Researcher: The target is a STAS domain-containing protein from Streptacidiphilus: MDADPALAVVVLEHGSVAEVLLAGELDVEAAPRLRVAVTQILIDPQVRRIDVDVSLVNFCDSSGLTALIRARVQARGFGVPLCLVRVGPRLRRLLRLTGLWDVLDCTGVEDVP
The starting antibody Fv, numbered sequentially along each chain: VH: QVQLVQSGAEVKKPGSSVKVSCKASGGTFSIIAISWVRQAPGQGLEWMGWILATVGYTNYAQKFQGRVIITADESSNTAYMELNSLKSEDTAVYYCAKREDEKLPFGSYFVFTYLDIWGQGTMVTVSS VL: DIVLTQTPLSLPVSLGDQASISCRSSQSLLHSDGNTNLHWYLQKPGQSPKLLIYKVSNRFSGVPDRFSGSGSGTDFTLKISRVEAEDLGVYFCSQYTHKSPYTFGAGTKLELK

In silico complex, binder last:
């Protein structure tokens, strides 16, 4: 039986900037995992920004993009920006082609002191 | 309860490499996040890097970038730290230490920053 | 990187004394709303470090209540209300921030006069 290449979602403990690491396949199975992770972060009122590290995402389809967009909408409902960081060239191209790059890119946003 | 058991002491010549293992035992947990920290004789603690063992994600201290390789084998519940191009200044006790974690619904994890379980340490001596 | 400066480096005590150890960070560890990943470890002679206090003031499981932590921003303190023989050893503060992962103070050796 082959190993499951399912998405790993890991929330790293944080101060005002929360980090979520994603590894594997960002598809229809990603949505509930990402939703739970973002919900857990947003319970903490100290968080001012969520960075989603996608450097280890090796596959992303339209369901995966939808999951990212829903996570951003969820975070914006709490006044918290959610951004992708360490975006590889293939995912960046997909985001640009779909018009989502400017929506999800906030690399270079500085922490609030 | 759960322990991190490290490989035995090593004596190395300058210019060589060392690979220290760190295996979880005595429990049912899988390692999720492991840091490596060293302590030169009579000195303080120096963080080298950490790995998210399930997927091989690594973060290295700048001082060690290019010389350290941290890996993990999830199936054997073992992490490894390899330090290349050894110098006498690398003589130290090398510790692995686990970041505390918590399972979330649907198989997600939350990883804390504090190190709740430490290995016993591995003395690495670099001498000519 | 964030530098943690511990004072004193050596603290001679008699058993039963109160002891106080300072850890000062080179930058504030407080991002808005007060979340701070400042931790304390004890390393007894011949042993690996063990976690005592996490996130400034939270005692880890099994740690006696004679240990307490306090502080904010750049200044943090570990107190031992009545030193016992098993408390002797070297105390390290540590921090983790998104921009400066783990650094440790140089240590404070608690030793008998």
């Amino acid at each position: 039986m082959d190993a499951d290449p399912a998405l790993a979602v890991v929330v790293l403990e944080h101060g005002s900037v929360a980090e979520v690491l994603l590894a594997g396949e960002l598809d229809v199975e990603a949505a509930p995992r990402l939703r739970v992770a973002v919900t857990q972060i947003l319970i903490d009122p100290q968080v001012r920004r969520i960075d989603v590290d996608v450097s280890l995402v090796n596959f992303c389809d339209s369901s995966g993009l939808t999951a990212l967009i829903r996570a951003r909408v969820q975070a914006r409902g709490f006044g918290v920006p959610l951004c992708l960081v360490r975006v590889g060239p293939r995912l960046r191209r997909l985001l640009r082609l779909t018009g989502l790059w400017d929506v999800l890119d906030c690399t270079g946003v500085e922490d609030v002191p | 309860q759960v322990q991190l058991v490290q490989s035995g002491a090593e004596v190395k010549k300058p210019g060589s490499s060392v690979k220290v293992s760190c295996k979880a035992s005595g429990g049912t947990f899988s390692i999720i996040a492991i840091s490596w920290v060293r302590q030169a004789p009579g000195q303080g603690l120096e963080w080298m890097g950490w790995i998210l063992a399930t997927v091989g994600y690594t973060n290295y201290a700048q001082k060690f970038q290019g010389r350290v390789i941290i890996t993990a084998d999830e199936s054997s519940n073992t992490a490894y730290m390899e330090l290349n191009s050894l110098k006498s200044e690398d003589t130290a006790v090398y510790y692995c230490a686990k970041r505390e974690d918590e399972k979330l619904p649907f198989g997600s994890y939350f990883v804390f920053t504090y190190l709740d379980i430490w290995g016993q340490g591995t003395m690495v001596t670099v001498s000519s | 990187d964030i530098v943690l400066t511990q004072t004193p480096l050596s603290l001679p005590v008699s058993l039963g004394d109160q002891a106080s150890i300072s850890c000062r960070s080179s930058q504030s560890l407080l991002h808005s709303d007060g979340n701070t990943n400042l931790h304390w470890y004890l390393q007894k002679p011949g042993q690996s470090p063990k976690l005592l206090i996490y996130k400034v003031s939270n005692r880890f499981s099994g740690v006696p209540d004679r240990f307490s932590g306090s502080g904010s921003g750049t200044d943090f303190t570990l107190k031992i209300s009545r030193v016992e023989a098993e408390d002797l050893g070297v105390y390290f503060c540590s921090q983790y921030t998104h921009k400066s992962p783990y650094t440790f103070g140089a240590g404070t050796k608690l030793e008998l006069k």

Modeller: Every structure here is predicted, and every binding outcome is computed from those structures rather than measured.

Researcher: Can VH serine 108 to aspartate, with VH valine 111 to isoleucine, out-bind the starting design?

Modeller: No, it is predicted to fall far short, with no reliable pose. In CDR-H3, Ser108 rests against target Val9, while Val111 forms backbone hydrogen bonds with target Val11 and Glu13. Charge beside a valine may be costly, though either mutation could be responsible.

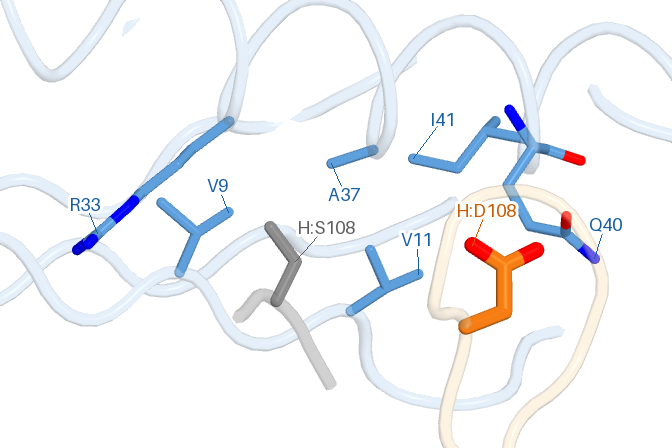
VH serine 108 to aspartate, overlaid on the earlier pose near target Val9 and Arg33, with the old side chain gray, the new orange and target residues blue. These views use one predicted model apiece and draw its polar contacts as dashes; the description keeps to bonds found in a majority of the models.

Researcher: How do VH valine 55 to alanine and VH phenylalanine 106 to methionine change affinity?

Modeller: They probably lower it greatly, and the predicted placement becomes uncertain. Val55, in CDR-H2, touches target Ala23, and Phe106 lies on the target's helix at Pro32, Arg33 and Val36. Shrinking one and replacing the other's ring with a flexible chain may loosen both patches.

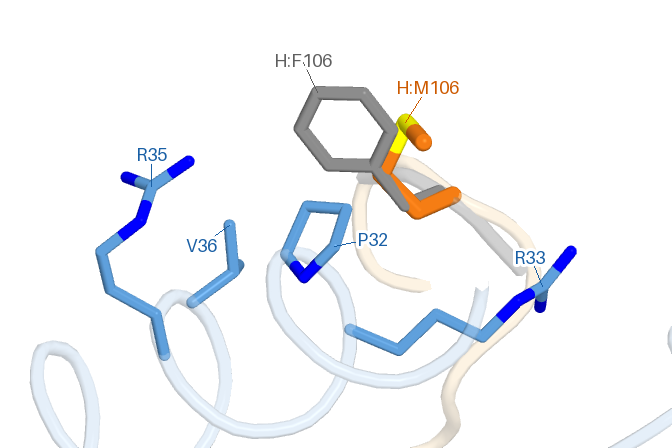
VH phenylalanine 106 to methionine, with target Pro32, Arg33 and Val36.

Researcher: Does VH tyrosine 57 to methionine, plus VL asparagine 35 to serine, make a stronger binder?

Modeller: No, a much weaker one in the prediction, without a dependable pose. Tyr57 covers target Leu21 and Leu56 and hydrogen-bonds to Asp53 and Arg86, bonds methionine is ill suited to make. Serine may also be too short to keep Asn35's bond to the target's His14 backbone.

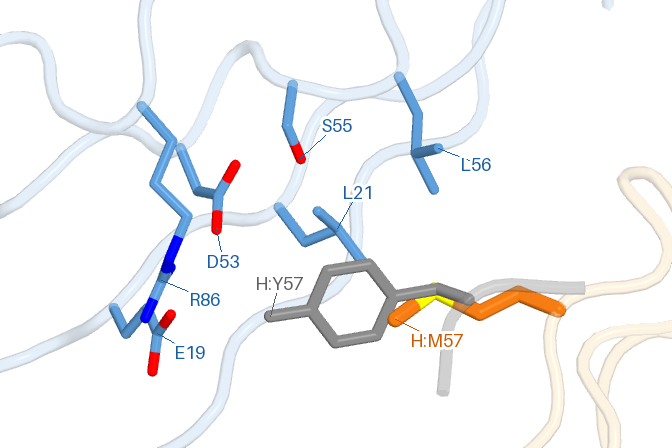
VH tyrosine 57 to methionine, with target Leu21, Asp53, Leu56 and Arg86.

Researcher: What is the expected affinity change for VH valine 55 to leucine with VH tyrosine 57 to tryptophan?

Modeller: A large predicted decrease, leaving no trustworthy pose. Tryptophan is aromatic, but it is bulkier and lacks the hydroxyl suited to target Asp53 and Arg86. This round cannot separate that from leucine's extra bulk near target Ala23.

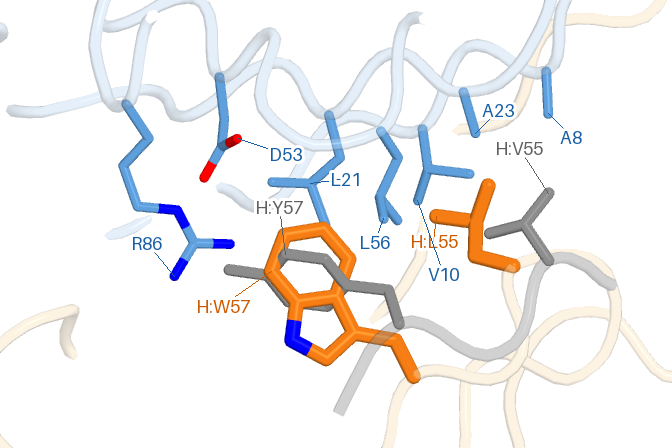
VH valine 55 to leucine and tyrosine 57 to tryptophan, with target Ala23, Asp53 and Arg86.

Researcher: Do VH phenylalanine 110 to leucine and VH threonine 113 to arginine do anything to binding?

Modeller: Yes, they are predicted to weaken it sharply, and docking becomes unreliable. Phe110 spans target Val11, Glu13 and Gln40, between strand and helix, a space leucine may underfill. Arginine could complement target Glu13, but might crowd the spot where Thr113 hydrogen-bonds to it through the backbone.

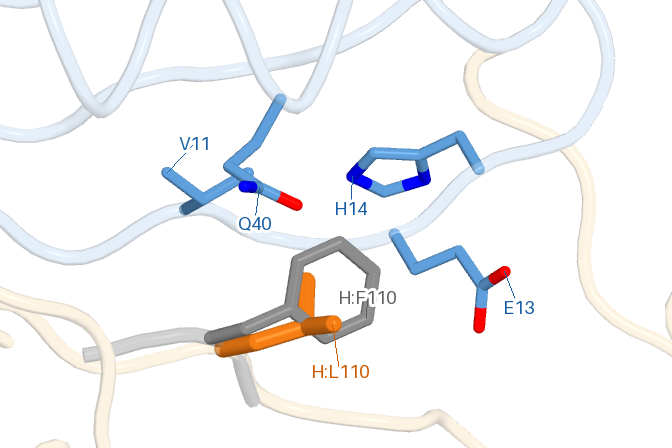
VH phenylalanine 110 to leucine, with target Val11, Glu13 and Gln40.

Researcher: What is your best estimate for VH tyrosine 109 to aspartate with VH tyrosine 114 to aspartate?

Modeller: Much weaker binding, by this prediction, with no convincing pose. Tyr109 pairs its backbone with target Val9 and Val11 and leans on Val10. Aspartate favors strands poorly and puts charge against that nonpolar surface. Tyr114 has no consistent target contact, though it might support the loop.

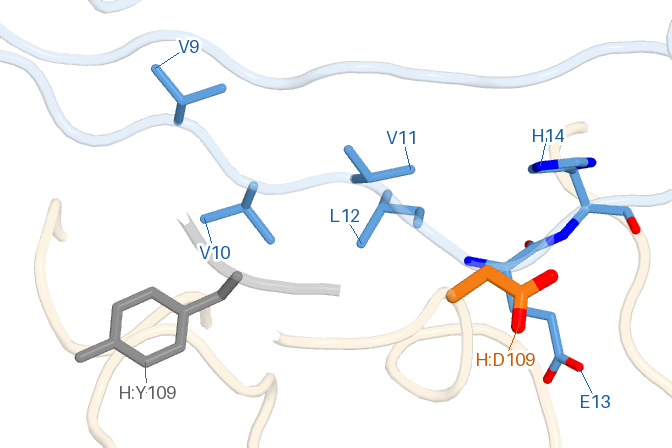
VH tyrosine 109 to aspartate, overlaid on the earlier pose by target Val9, Val10 and Val11.

Researcher: Can VH serine 108 to asparagine, with VH phenylalanine 110 to serine, beat the current lead?

Modeller: No, it is predicted to trail badly, and its position is unresolved. Asparagine puts a larger polar group beside target Val9, while serine removes the ring covering target Val11. Together they probably leave too little nonpolar surface for this strand.

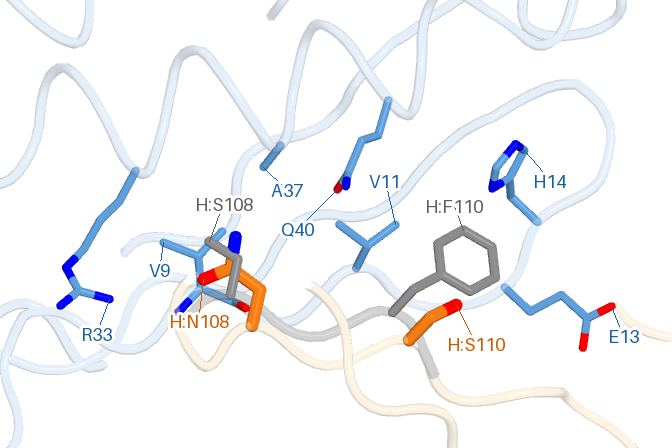
VH serine 108 to asparagine and phenylalanine 110 to serine, with target Val9, Val11 and Gln40.

Researcher: How do VH phenylalanine 106 to leucine and VH tyrosine 109 to lysine affect affinity?

Modeller: They are expected to lower it steeply, with no credible pose. Leucine offers the target's helix less surface than Phe106, and lysine brings charge toward target Val10. Both lose an aromatic ring, and either loss could matter.

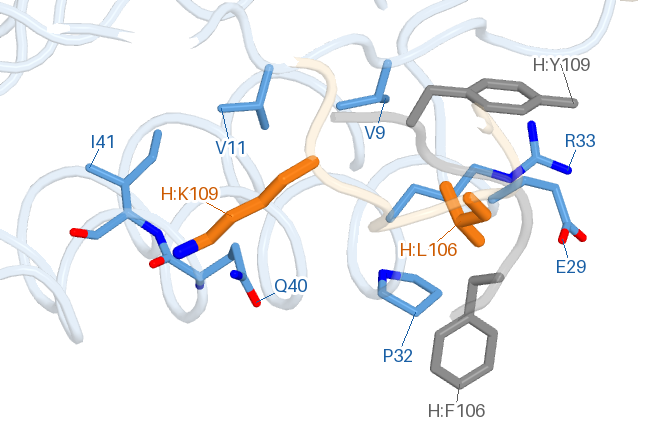
VH phenylalanine 106 to leucine and tyrosine 109 to lysine, overlaid on the earlier pose near target Val9, Val11, Pro32 and Arg33.

Researcher: Is the variant with VL tyrosine 96 to glutamine and VL histidine 98 to serine stronger than the current lead?

Modeller: No, it is modelled as far weaker, and cannot be placed reliably. In CDR-L3, Tyr96 only grazes target Glu13, and His98 sits against target Val17. Such modest contacts hardly explain the drop, so these rings may also shape the binding surface.

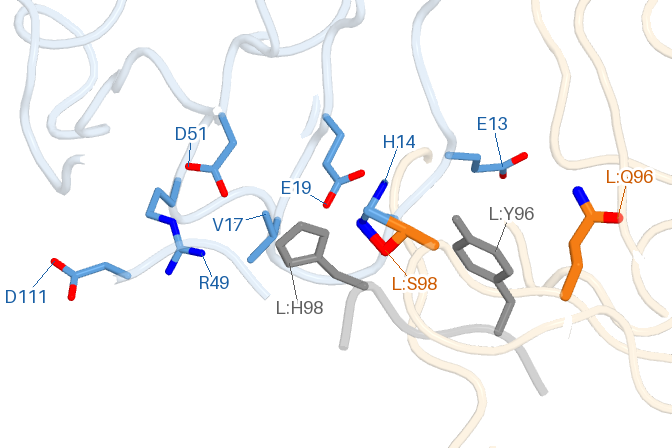
VL tyrosine 96 to glutamine and histidine 98 to serine, with target Glu13, His14 and Val17.

Researcher: What change is expected from VH tyrosine 57 to glutamate with VL serine 32 to leucine?

Modeller: A large decrease in predicted affinity, again without a settled pose. Glutamate might pair with target Arg86, but it would face Asp53's like charge and uncover Leu21 and Leu56. Ser32 merely brushes target residues including Gln46 and Arg48, so leucine's contribution is unclear.

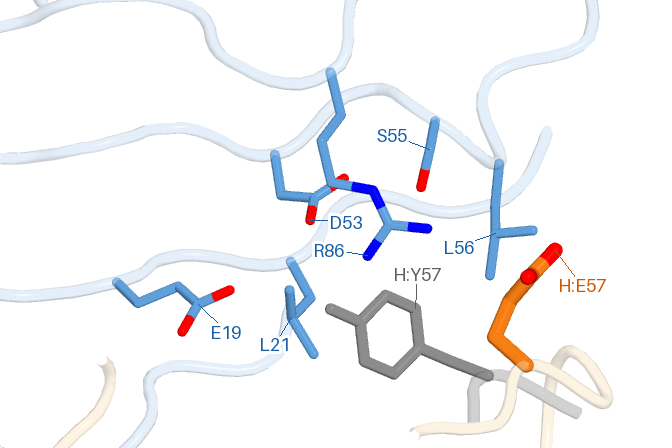
VH tyrosine 57 to glutamate, overlaid on the earlier pose among target Leu21, Asp53, Leu56 and Arg86.

Researcher: Do VH serine 108 to isoleucine and VH tyrosine 109 to phenylalanine alter binding at all?

Modeller: Yes, they strengthen predicted binding, and this becomes the current lead. Where serine reaches only target Val9, Ile108 also meets Arg33, Val36 and Ala37, bridging strand and helix. Phe109 keeps the backbone pairing, though its contact with target Val10 drops out here. The added nonpolar packing is the likely benefit, but neither mutation is tested alone.

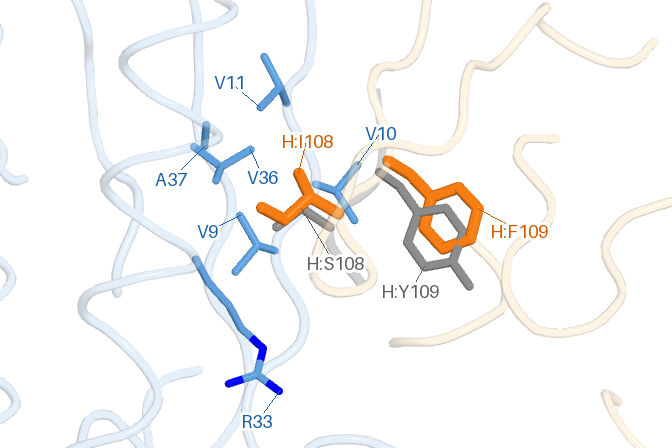
VH serine 108 to isoleucine and tyrosine 109 to phenylalanine, with target Val9, Val11, Val36 and Ala37.

Researcher: Would you estimate that VH valine 55 to leucine, with VL glycine 34 to serine, strengthens, weakens or preserves binding?

Modeller: Strengthens, by this prediction, so both carry forward. The contacts don't explain it. Leu55 keeps target Ala23 but loses Leu56, and VL position 34 has no lasting target contact either way. VH Phe106 even loses its backbone bond to target Arg33. Leucine's success here does cast suspicion on the tryptophan it accompanied earlier.

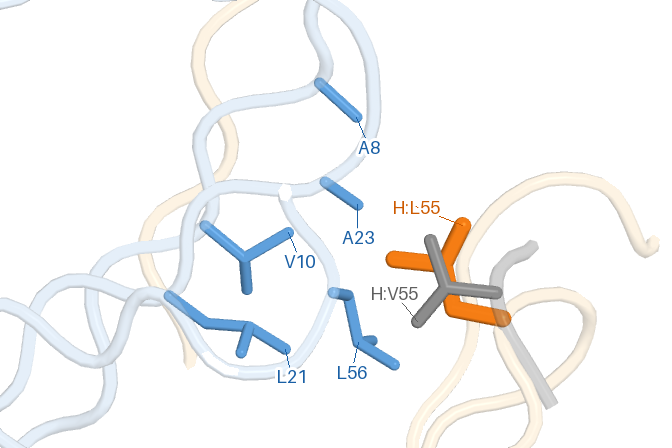
VH valine 55 to leucine, with target Ala23 and Leu56.

Researcher: Can VH tyrosine 57 to serine, with VH arginine 99 to tyrosine, out-bind the current lead?

Modeller: No, it falls far short in the prediction. In the lead, Tyr57 hydrogen-bonds to target Glu19, Asp53 and Arg86, and Arg99 to the target's Glu13 backbone. Neither replacement holds a contact, the pose moves, and VH Ile108 leaves target Ala37. Both residues may be anchors.

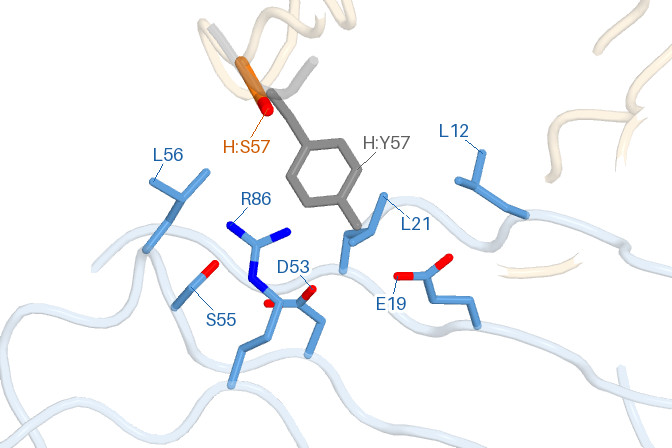
VH tyrosine 57 to serine, with target Glu19, Leu21, Asp53 and Arg86.

Researcher: How do VH phenylalanine 110 to tryptophan and VL leucine 30 to glutamine change affinity?

Modeller: They probably raise it, and this prediction makes the variant the current lead. Trp110 keeps target Val11 and Glu13, extends to Gln40 and Ile41, and hydrogen-bonds to Glu13, although VH Thr113 loses its own bond there. Gln30 only skims target Gln46 and Arg48. The larger ring with its hydrogen-bond donor is the likelier cause, though it isn't isolated.

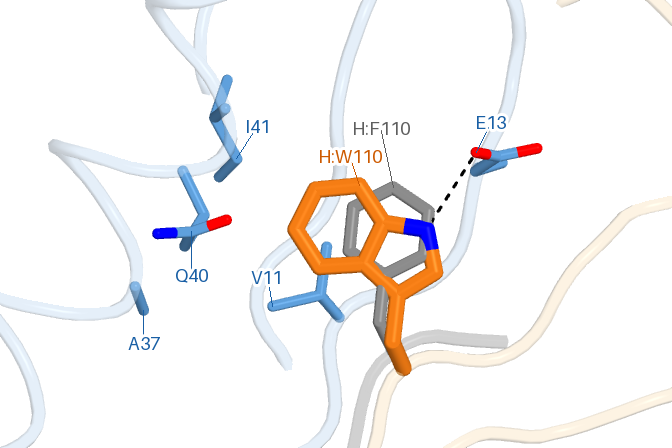
VH phenylalanine 110 to tryptophan, with target Val11, Glu13, Gln40 and Ile41.

Researcher: Does VH valine 111 to proline, with VL glutamine 30 to asparagine, give a stronger binder?

Modeller: No, predicted binding is far weaker. Val111's backbone bonds to target Val11 and Glu13 vanish, and Pro111 touches Val10 instead of Leu12. Proline has no backbone NH, which probably breaks the strand pairing. The binder shifts, VH Tyr57 loses its bonds to target Glu19 and Asp53, and Asn30 makes no stable contact.

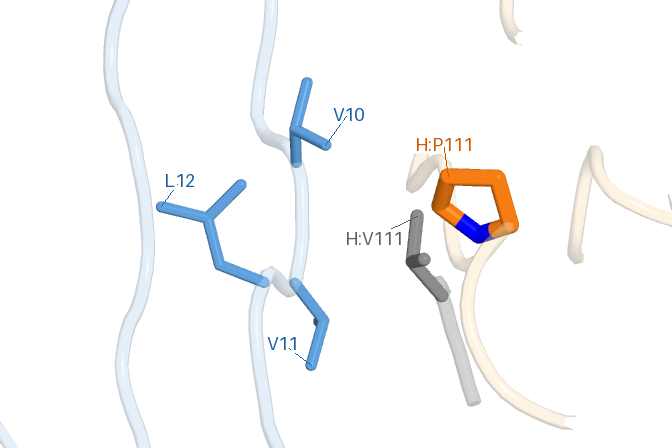
VH valine 111 to proline, with target Val10, Val11 and Leu12.

Researcher: Which design is best overall?

Modeller: The one carrying VH Leu55, Ile108, Phe109 and Trp110 with VL Gln30 and Ser34. It is predicted to bind far better than the start, with a confidently modelled interface: VH: QVQLVQSGAEVKKPGSSVKVSCKASGGTFSIIAISWVRQAPGQGLEWMGWILATLGYTNYAQKFQGRVIITADESSNTAYMELNSLKSEDTAVYYCAKREDEKLPFGIFWVFTYLDIWGQGTMVTVSS VL: DIVLTQTPLSLPVSLGDQASISCRSSQSLQHSDSNTNLHWYLQKPGQSPKLLIYKVSNRFSGVPDRFSGSGSGTDFTLKISRVEAEDLGVYFCSQYTHKSPYTFGAGTKLELK

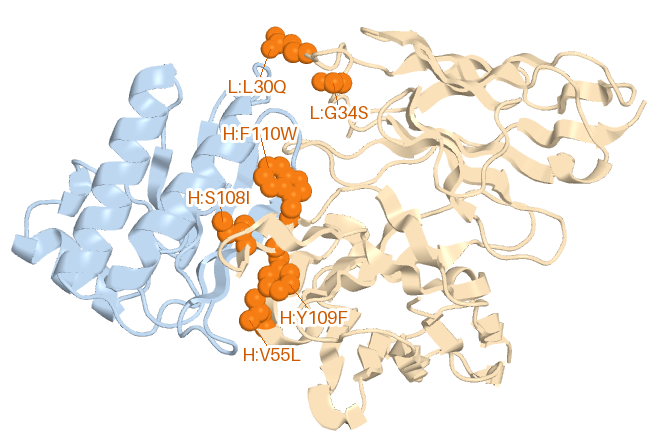
The final complex, with the target pale blue, the binder pale orange and side chains that differ from the start as orange spheres.

Researcher: What does this target want from a binder?

Modeller: The predictions favor a CDR-H3 that pairs with the target's Val9 to Glu13 strand through the backbones of VH Phe109 and Val111. Around it, they favor nonpolar bulk: VH Ile108 between strand and helix, Phe106 on the helix, and Trp110 reaching target Ile41 while bonding to Glu13. VH Tyr57 suits the mixed patch of target Leu21, Leu56, Glu19, Asp53 and Arg86, and every variant replacing it fares far worse. VH Arg99 and VL Lys55 engage target Glu13, while VL His98 meets target His14 and Val17.

They disfavor charge at VH 108 or 109, smaller side chains at VH 106 or 110, and proline in the pairing strand. Since mutations come in pairs, each single preference remains an inference.